# Fitting a nanobody to a HicA toxin

How does a binder grip a surface where greasy and polar groups lie side by side? The target, a HicA family toxin from a type II toxin-antitoxin system, offers strands bearing valines, histidines and an aspartate, beside a loop with prolines, charged side chains and exposed backbone. Covering nonpolar groups is generally favorable, but burying a polar group without a partner carries a cost.

Target sequence: MPKLAPLDWKRLVRVFEADGFTIDHHHGSHIVMVKDGVPRPVVIPKRKDVARFIIANNMRTAGMTKERFFKLLDG

Starting nanobody sequence: DVQLQESGGGSVQAGGSLTLSCTASGLTSNSYFLGWYRQAPGKERELIATISRPGRALYKDSVQGRFIITRDNTGDNTKSTVTLQMNRLKPEDTAVYYCNTNDIISGVQTWGQGTRVTVSS

Structure prediction before any mutation:
Amino acid sequence: MPKLAPLDWKRLVRVFEADGFTIDHHHGSHIVMVKDGVPRPVVIPKRKDVARFIIANNMRTAGMTKERFFKLLDG
Amino acid sequence: DVQLQESGGGSVQAGGSLTLSCTASGLTSNSYFLGWYRQAPGKERELIATISRPGRALYKDSVQGRFIITRDNTGDNTKSTVTLQMNRLKPEDTAVYYCNTNDIISGVQTWGQGTRVTVSS
């Protein structure tokens, strides 16, 4: 399984959309995404190199495993 | 400074209802979500519901359909009142309930002092 590395924000948005999140709004330089049954929003900074710890925190919010994350990222 | 104050806790028999209230002041544009956490004895504090400034509510599955969070933004944008209507209460809902906001950019959290809810069987 690949290591978690910095990623473009647009790819992250697509991963979380594939996991059932929808964009709630743009908050300054951040995208706020929500999903029914998940009480905490996913918050993604609009950067080409979103840091690994931010990706990991959003995966934790979503209850997403690394395995599921990379499946959705690839495809 | 953001300040949060909870009220409405108490004791109720299983199947009963309670309404919690949280008054918030000193809110900023980054205090977009207000929420309720709870902490049962011996357990970690868990987020159970949030509500956005326009009123979009998000719930943890364990309370979905039983709890209703609402938000009243009367007055200026720095103040709000948030309520949590808790219905069909179960003994496992026994906890200290905390009002919370999270700065959506910095991640800094502000907490109230908590209000105790006891549900007896």

Numbering is sequential along each chain and follows no antibody scheme. All structures and effects on binding described here come from computation, not experiment.

Initially, the binder's CDR1 meets target H25, H27, V32 and P41, while CDR3 rests against H27 and H30. CDR2 and the framework cover target D24, V34, P39 and R40. Each variant is compared with the baseline, the best design up to that point.

## Variant 1: I to N at position 104

With asparagine at this CDR3 position, the nanobody is predicted to bind much more weakly. Binder I104 lies against target H27, whereas the variant cannot be placed reliably on the target. Losing a nonpolar contact is a plausible cause, but remains an inference. The baseline stands.

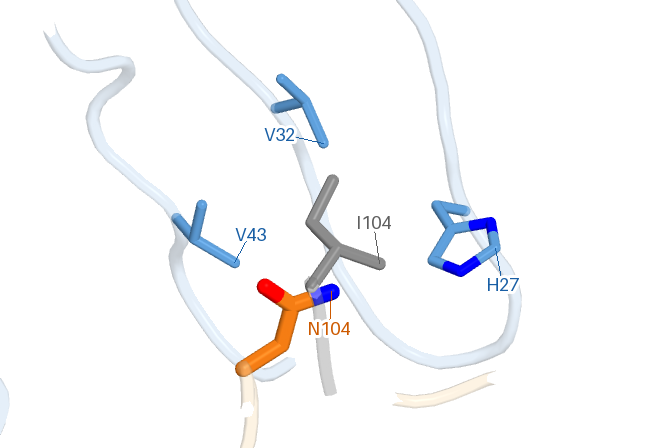
I to N at position 104 near target H27, V32 and V43, with the old side chain gray, the new one orange and target residues blue. These views use one predicted model apiece and draw its polar contacts as dashes; the text goes by what most predictions agree on, which may be fewer bonds.

## Variant 2: F to W at position 33, L to Q at position 58

Predicted affinity is lower with this CDR1 and CDR2 pair. In the baseline, binder F33 covers target V32 and P41, and binder L58 covers V34 and P39. A polar glutamine may suit that greasy patch poorly, but the variant has no dependable modelled arrangement, and the mutations cannot be judged separately. Neither is kept.

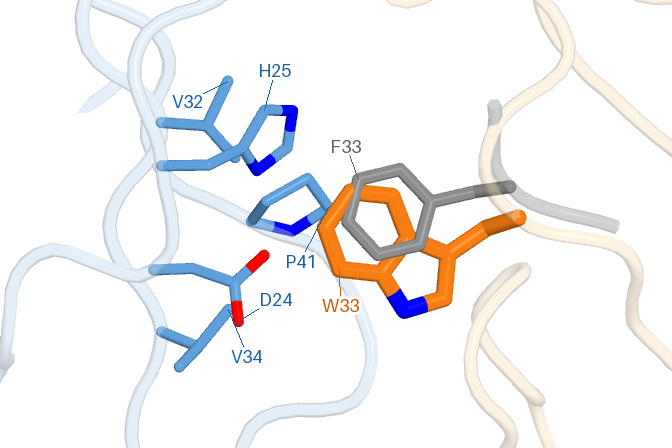
F to W at position 33, with target H25, V32, V34 and P41.

## Variant 3: T to S at position 50, Y to L at position 59

Together, these CDR2 mutations are predicted to improve binding. Binder S50 keeps threonine's hydrogen bond to the backbone of target P39, and L59, like the tyrosine, only grazes target G37 to P39. Nearby, binder D61 now nestles against target G37 and forms a backbone-to-backbone hydrogen bond with it. The smaller side chains may let the two backbones approach. Both mutations enter the baseline.

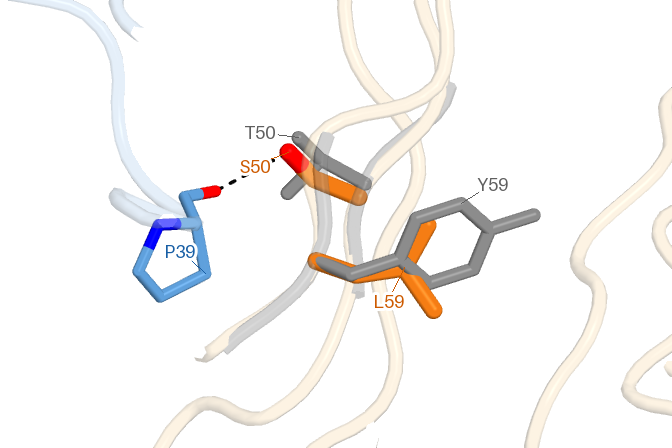
T to S at position 50 and Y to L at position 59, with target P39.

## Variant 4: Y to L at position 32, Q to K at position 109

This variant, altered in CDR1 and CDR3, is predicted to bind more weakly. Binder Y32 spans target H25 and H27, but leucine reaches only H27. Lysine brings a positive charge near target R40, which glutamine hardly touches. Binder L58 gains contact with target R40 and P41, while packing on V32, G37 and H27 is lost elsewhere. Reduced coverage or repulsion could be responsible, and both mutations are dropped.

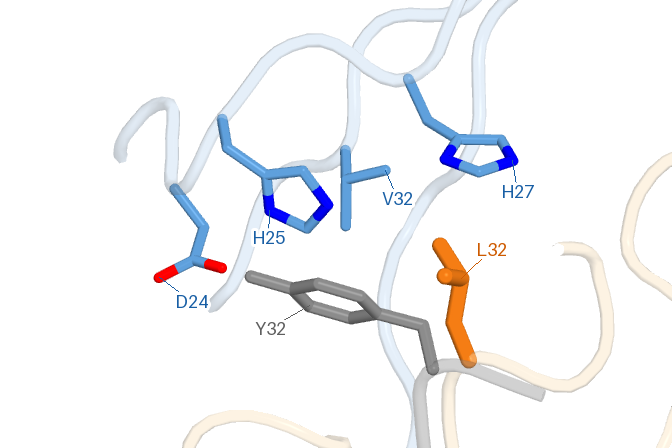
Y to L at position 32, with target D24, H25, H27 and V32.

## Variant 5: L to E at position 58, I to P at position 105

Predicted affinity falls sharply with glutamate in CDR2 and proline in CDR3. Binder L58 normally covers target V34 and P39, and I105 touches H27 and H30. No reliable complex emerges for the variant. A charge on a nonpolar patch could be costly, as could proline's constraint on the loop. The baseline is unchanged.

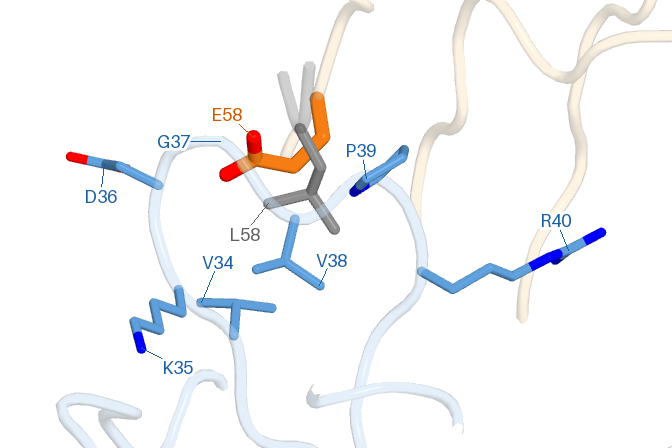
L to E at position 58, with target V34 and the loop from K35 to R40.

## Variant 6: S to N at position 31, F to W at position 33

With both CDR1 mutations, the nanobody is predicted to bind more tightly. Binder S31 has no lasting contact, whereas N31 hydrogen-bonds to target H27, and binder S29 and N30 give up their bonds to that histidine. W33 stays on target P41 but leaves V32, and binder Y32 leaves H25. Farther away, binder L58 extends onto target R40 and P41, and Q64 bonds to target D36.

Both mutations are carried forward. Tryptophan also appears in variant 2, so its earlier partner, glutamine, may have been the liability there.

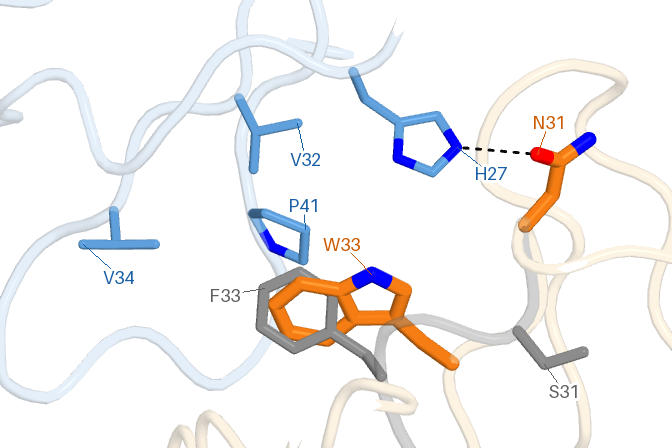
S to N at position 31 and F to W at position 33, with target H27, V32, V34 and P41.

## Variant 7: N to R at position 102

Arginine at this CDR3 position leaves predicted affinity essentially unchanged. Binder N102 only brushes target R40, while R102 places a second positive charge close to it. Any repulsion is apparently small or offset. The baseline keeps asparagine.

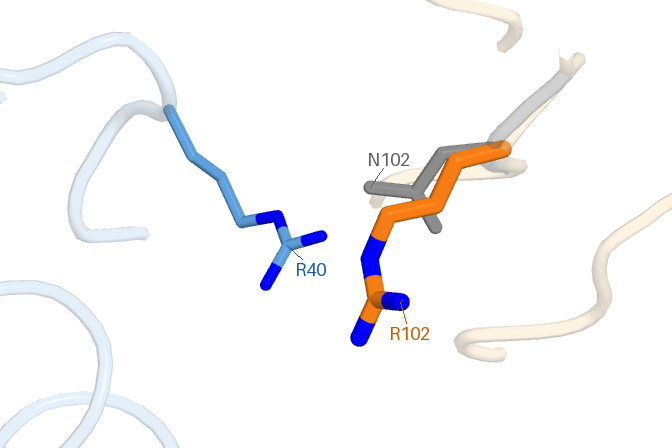
N to R at position 102, with target R40.

## Variant 8: S to G at position 52

Glycine in CDR2 is predicted to improve binding, although neither residue makes steady contact with the target. Binder P54 now meets target H25, R56 rests on V34, and the N30 backbone bonds to H27. The salt bridge from binder R56 to target D24 disappears, as does the bond from binder Q64 to target D36. Glycine's small size and backbone freedom may let the loop settle differently. It joins the baseline.

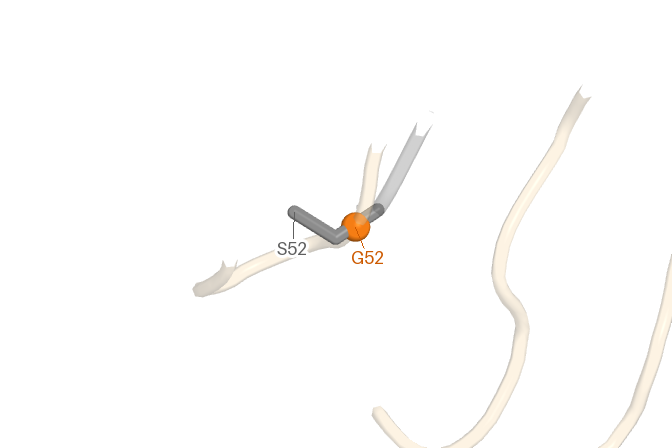
S to G at position 52, with no target residue close enough to be drawn.

## Variant 9: P to Y at position 54, R to W at position 56

These two CDR2 aromatics are predicted to impair binding severely. In the baseline, binder P54 touches target H25, while R56 lies on V34 and forms a salt bridge with D36. Y54 instead contacts target D24 and V34 and makes a backbone hydrogen bond with D24, while W56 covers D24, V34 and P41. The nanobody docks differently, and the new contacts apparently fail to repay the lost salt bridge and original fit. Both mutations are discarded.

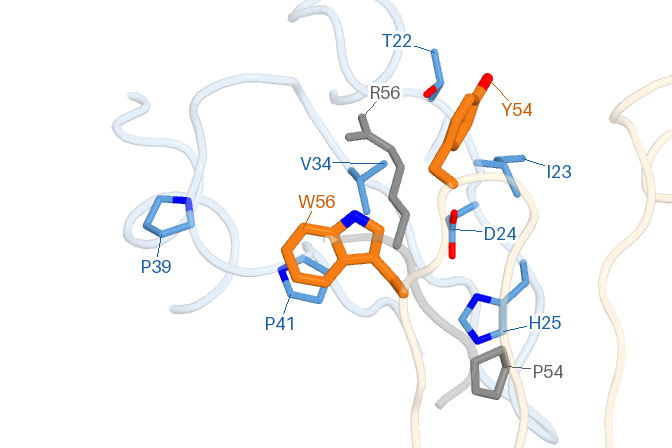
P to Y at position 54 and R to W at position 56, with target D24, H25, V34, P39 and P41.

## Variant 10: N to R at position 102

On the present baseline, this arginine gives a higher predicted affinity. As before, a marginal contact with target R40 becomes a close approach of like charges, so the contacts do not explain the gain. The only sequence difference from variant 7 is binder G52, which suggests that a mutation's value can depend on another loop. R102 is retained.

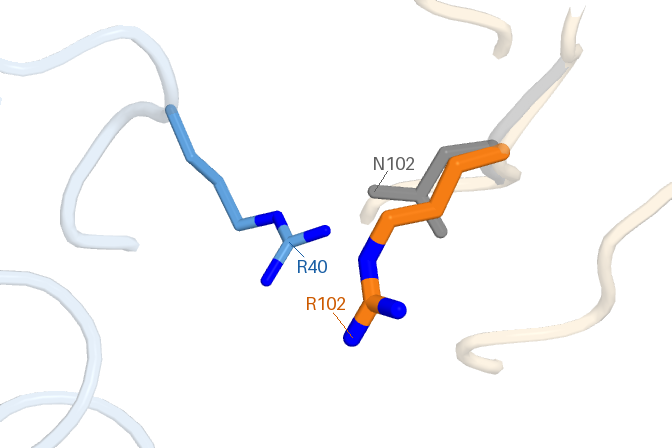
N to R at position 102, beside target R40.

## Variant 11: S to F at position 50, R to K at position 102

The nanobody is predicted to bind far more weakly with this pair. Phenylalanine touches target P41 but cannot make serine's hydrogen bond to the P39 backbone. Lysine keeps a positive charge near target R40. The baseline's backbone bond between binder L59 and target G37 is also lost. The ring may push the target loop away, though lysine could contribute to the decline. Neither mutation stays.

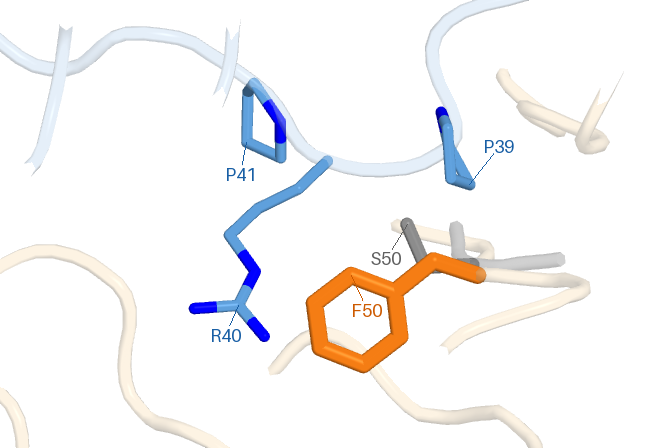
S to F at position 50, with target P39, R40 and P41.

## Variant 12: W to D at position 33, S to Y at position 50

Predicted affinity is much lower after these two mutations. Aspartate scarcely reaches target P41, which tryptophan covers. Tyrosine lies against target R40 and P41 but forfeits the bond to P39. Binder L59 and D61 both lose their backbone bonds to target G37, and binder I104 shifts from V43 to H27. Again, a ring at position 50 accompanies a loosened hold on the loop. The baseline remains.

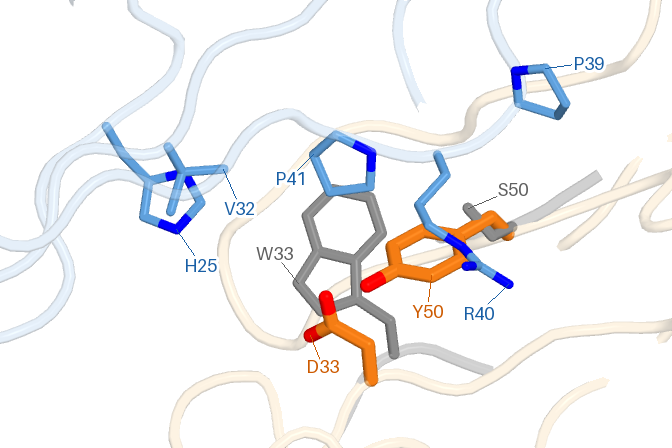
W to D at position 33 and S to Y at position 50, with target V32, P39, R40 and P41.

## Variant 13: R to Y at position 102, I to Y at position 105

Two tyrosines in CDR3 are predicted to weaken binding greatly. Y102 replaces the like-charge pairing with packing against target R40. Y105 keeps isoleucine's contact with target H30, adds H27 and bonds to the H27 backbone, and binder I104 also gains H27. These apparently favorable contacts leave the loss unexplained, and the pair is set aside.

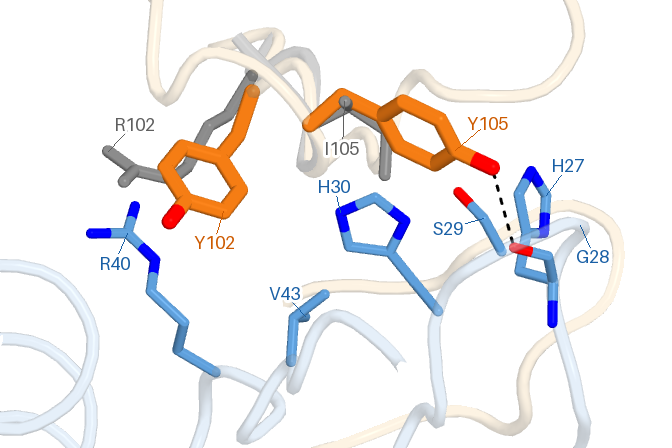
R to Y at position 102 and I to Y at position 105, with target H27, H30, R40 and V43.

## Variant 14: N to Y at position 31, L to Y at position 59

This combination is predicted to bind much more weakly. Binder Y31 gives up asparagine's hydrogen bond to target H27, leaning on that ring and bonding to H25 instead. Restoring tyrosine at position 59 preserves the backbone bond to target G37. The visible change points to position 31, without clearing position 59. The baseline holds.

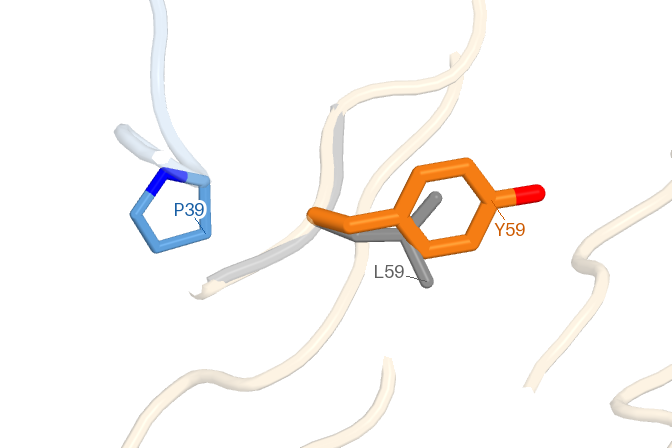
L to Y at position 59, with target P39.

## Variant 15: N to H at position 31

Histidine alone lowers predicted affinity substantially. It rests against target H27 without making asparagine's hydrogen bond. Binder N30 gains packing and a hydrogen bond with H27, but this does not compensate. Polarity alone seems insufficient at position 31, where the reach and geometry of the amide probably matter. Asparagine stays.

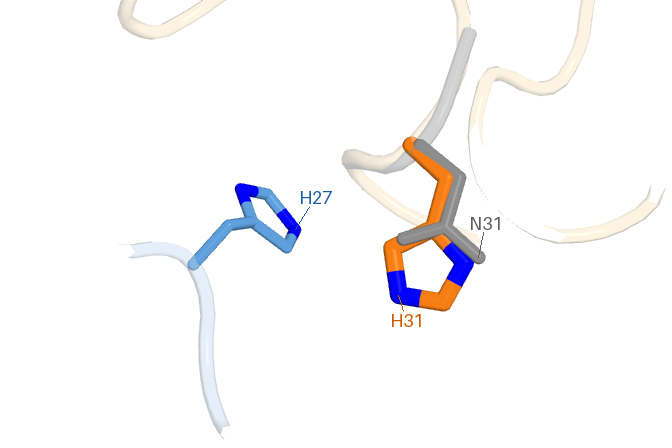
N to H at position 31, with target H27.

## Variant 16: W to F at position 33

Returning to phenylalanine is predicted to impair binding markedly. Both rings touch target P41, but with the smaller one, binder L59 loses its backbone bond to target G37. Tryptophan may therefore help seat the wider interface. This single mutation shows that W33 matters in the current baseline, which keeps it.

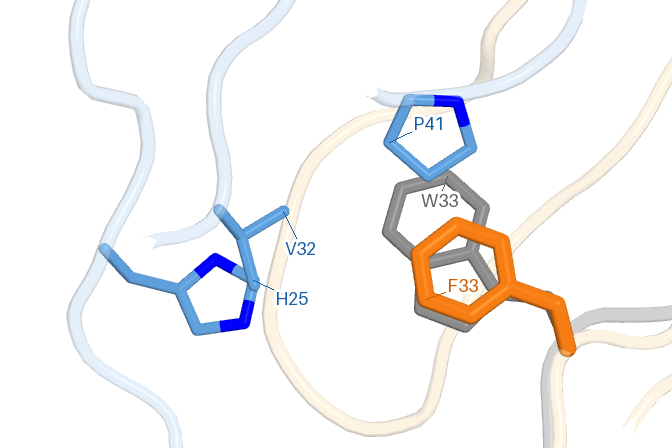
W to F at position 33, with target H25, V32 and P41.

## Variant 17: L to I at position 58, I to E at position 104

Predicted affinity drops steeply with this pair. Baseline L58 spans target V34, P39, R40 and P41, and I104 sits on V43, but the variant yields no trustworthy placement. Glutamate is an unlikely partner for valine, and isoleucine branches closer to the backbone than leucine, so either could spoil the fit. Neither is adopted.

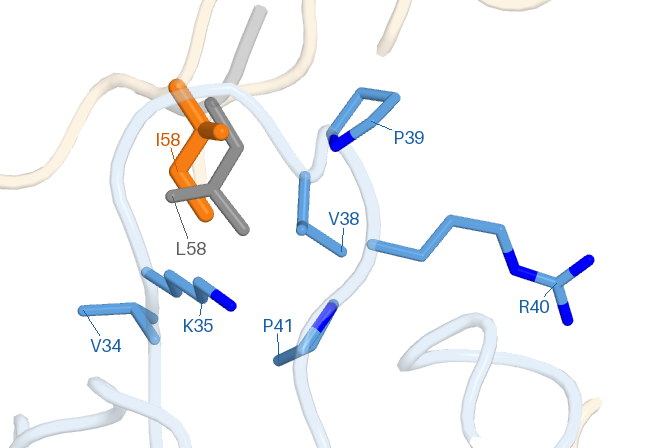
L to I at position 58, with target V34, P39, R40 and P41.

## Variant 18: N to L at position 31

With leucine here, the nanobody is predicted to bind far more weakly. Leucine resembles asparagine in size but cannot hydrogen-bond through its side chain, and it makes no lasting target contact. Binder Y32 and the S29 backbone engage target H27 instead, without making up the loss. As with tyrosine and histidine, the missing bond from position 31 to H27 is the likely cause. N31 is kept.

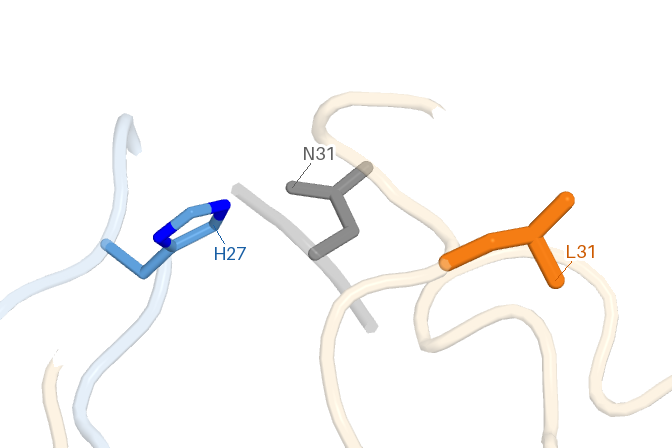
N to L at position 31, with target H27.

## The resulting design

The best design is variant 10, with the sequence: DVQLQESGGGSVQAGGSLTLSCTASGLTSNNYWLGWYRQAPGKERELIASIGRPGRALLKDSVQGRFIITRDNTGDNTKSTVTLQMNRLKPEDTAVYYCNTRDIISGVQTWGQGTRVTVSS

It carries S to N at position 31, F to W at 33, T to S at 50, S to G at 52, Y to L at 59 and N to R at 102. Its predicted affinity is much higher than that of the starting nanobody, and its interface is modelled with confidence.

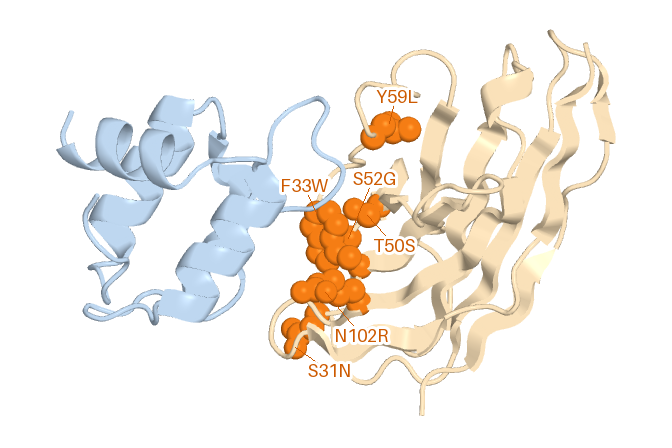
The whole final complex, with the target pale blue, the binder pale orange and side chains that differ from the start shown as orange spheres.

## What this target asks of a binder

The predictions favor asparagine at binder position 31 to hydrogen-bond with target H27, and tryptophan at 33 to cover P41. Single mutations support both choices, as they do glycine at 52 and, alongside that glycine, arginine at 102.

The target's loop appears to need a close fit. A small hydroxyl side chain at binder position 50 bonds to the P39 backbone, while the backbones of binder L59 and D61 pair with G37. Framework Y37 bonds to target R40, and framework L47 and K60 rest on P39.

Nonpolar side chains seem to suit binder position 58, over target V34 and P39 to P41, and positions 104 and 105, against V43 and H30. Binder P54 meets target H25, and R56 supplies a salt bridge to D36.

The predictions disfavor tyrosine, histidine or leucine at 31, a smaller ring at 33 and a polar residue at 104. With less certainty, because the mutations come in pairs, they also disfavor polar residues at 58 and aromatic rings at 50, 54, 56, 102 and 105. Extra contact alone does not ensure tighter predicted binding.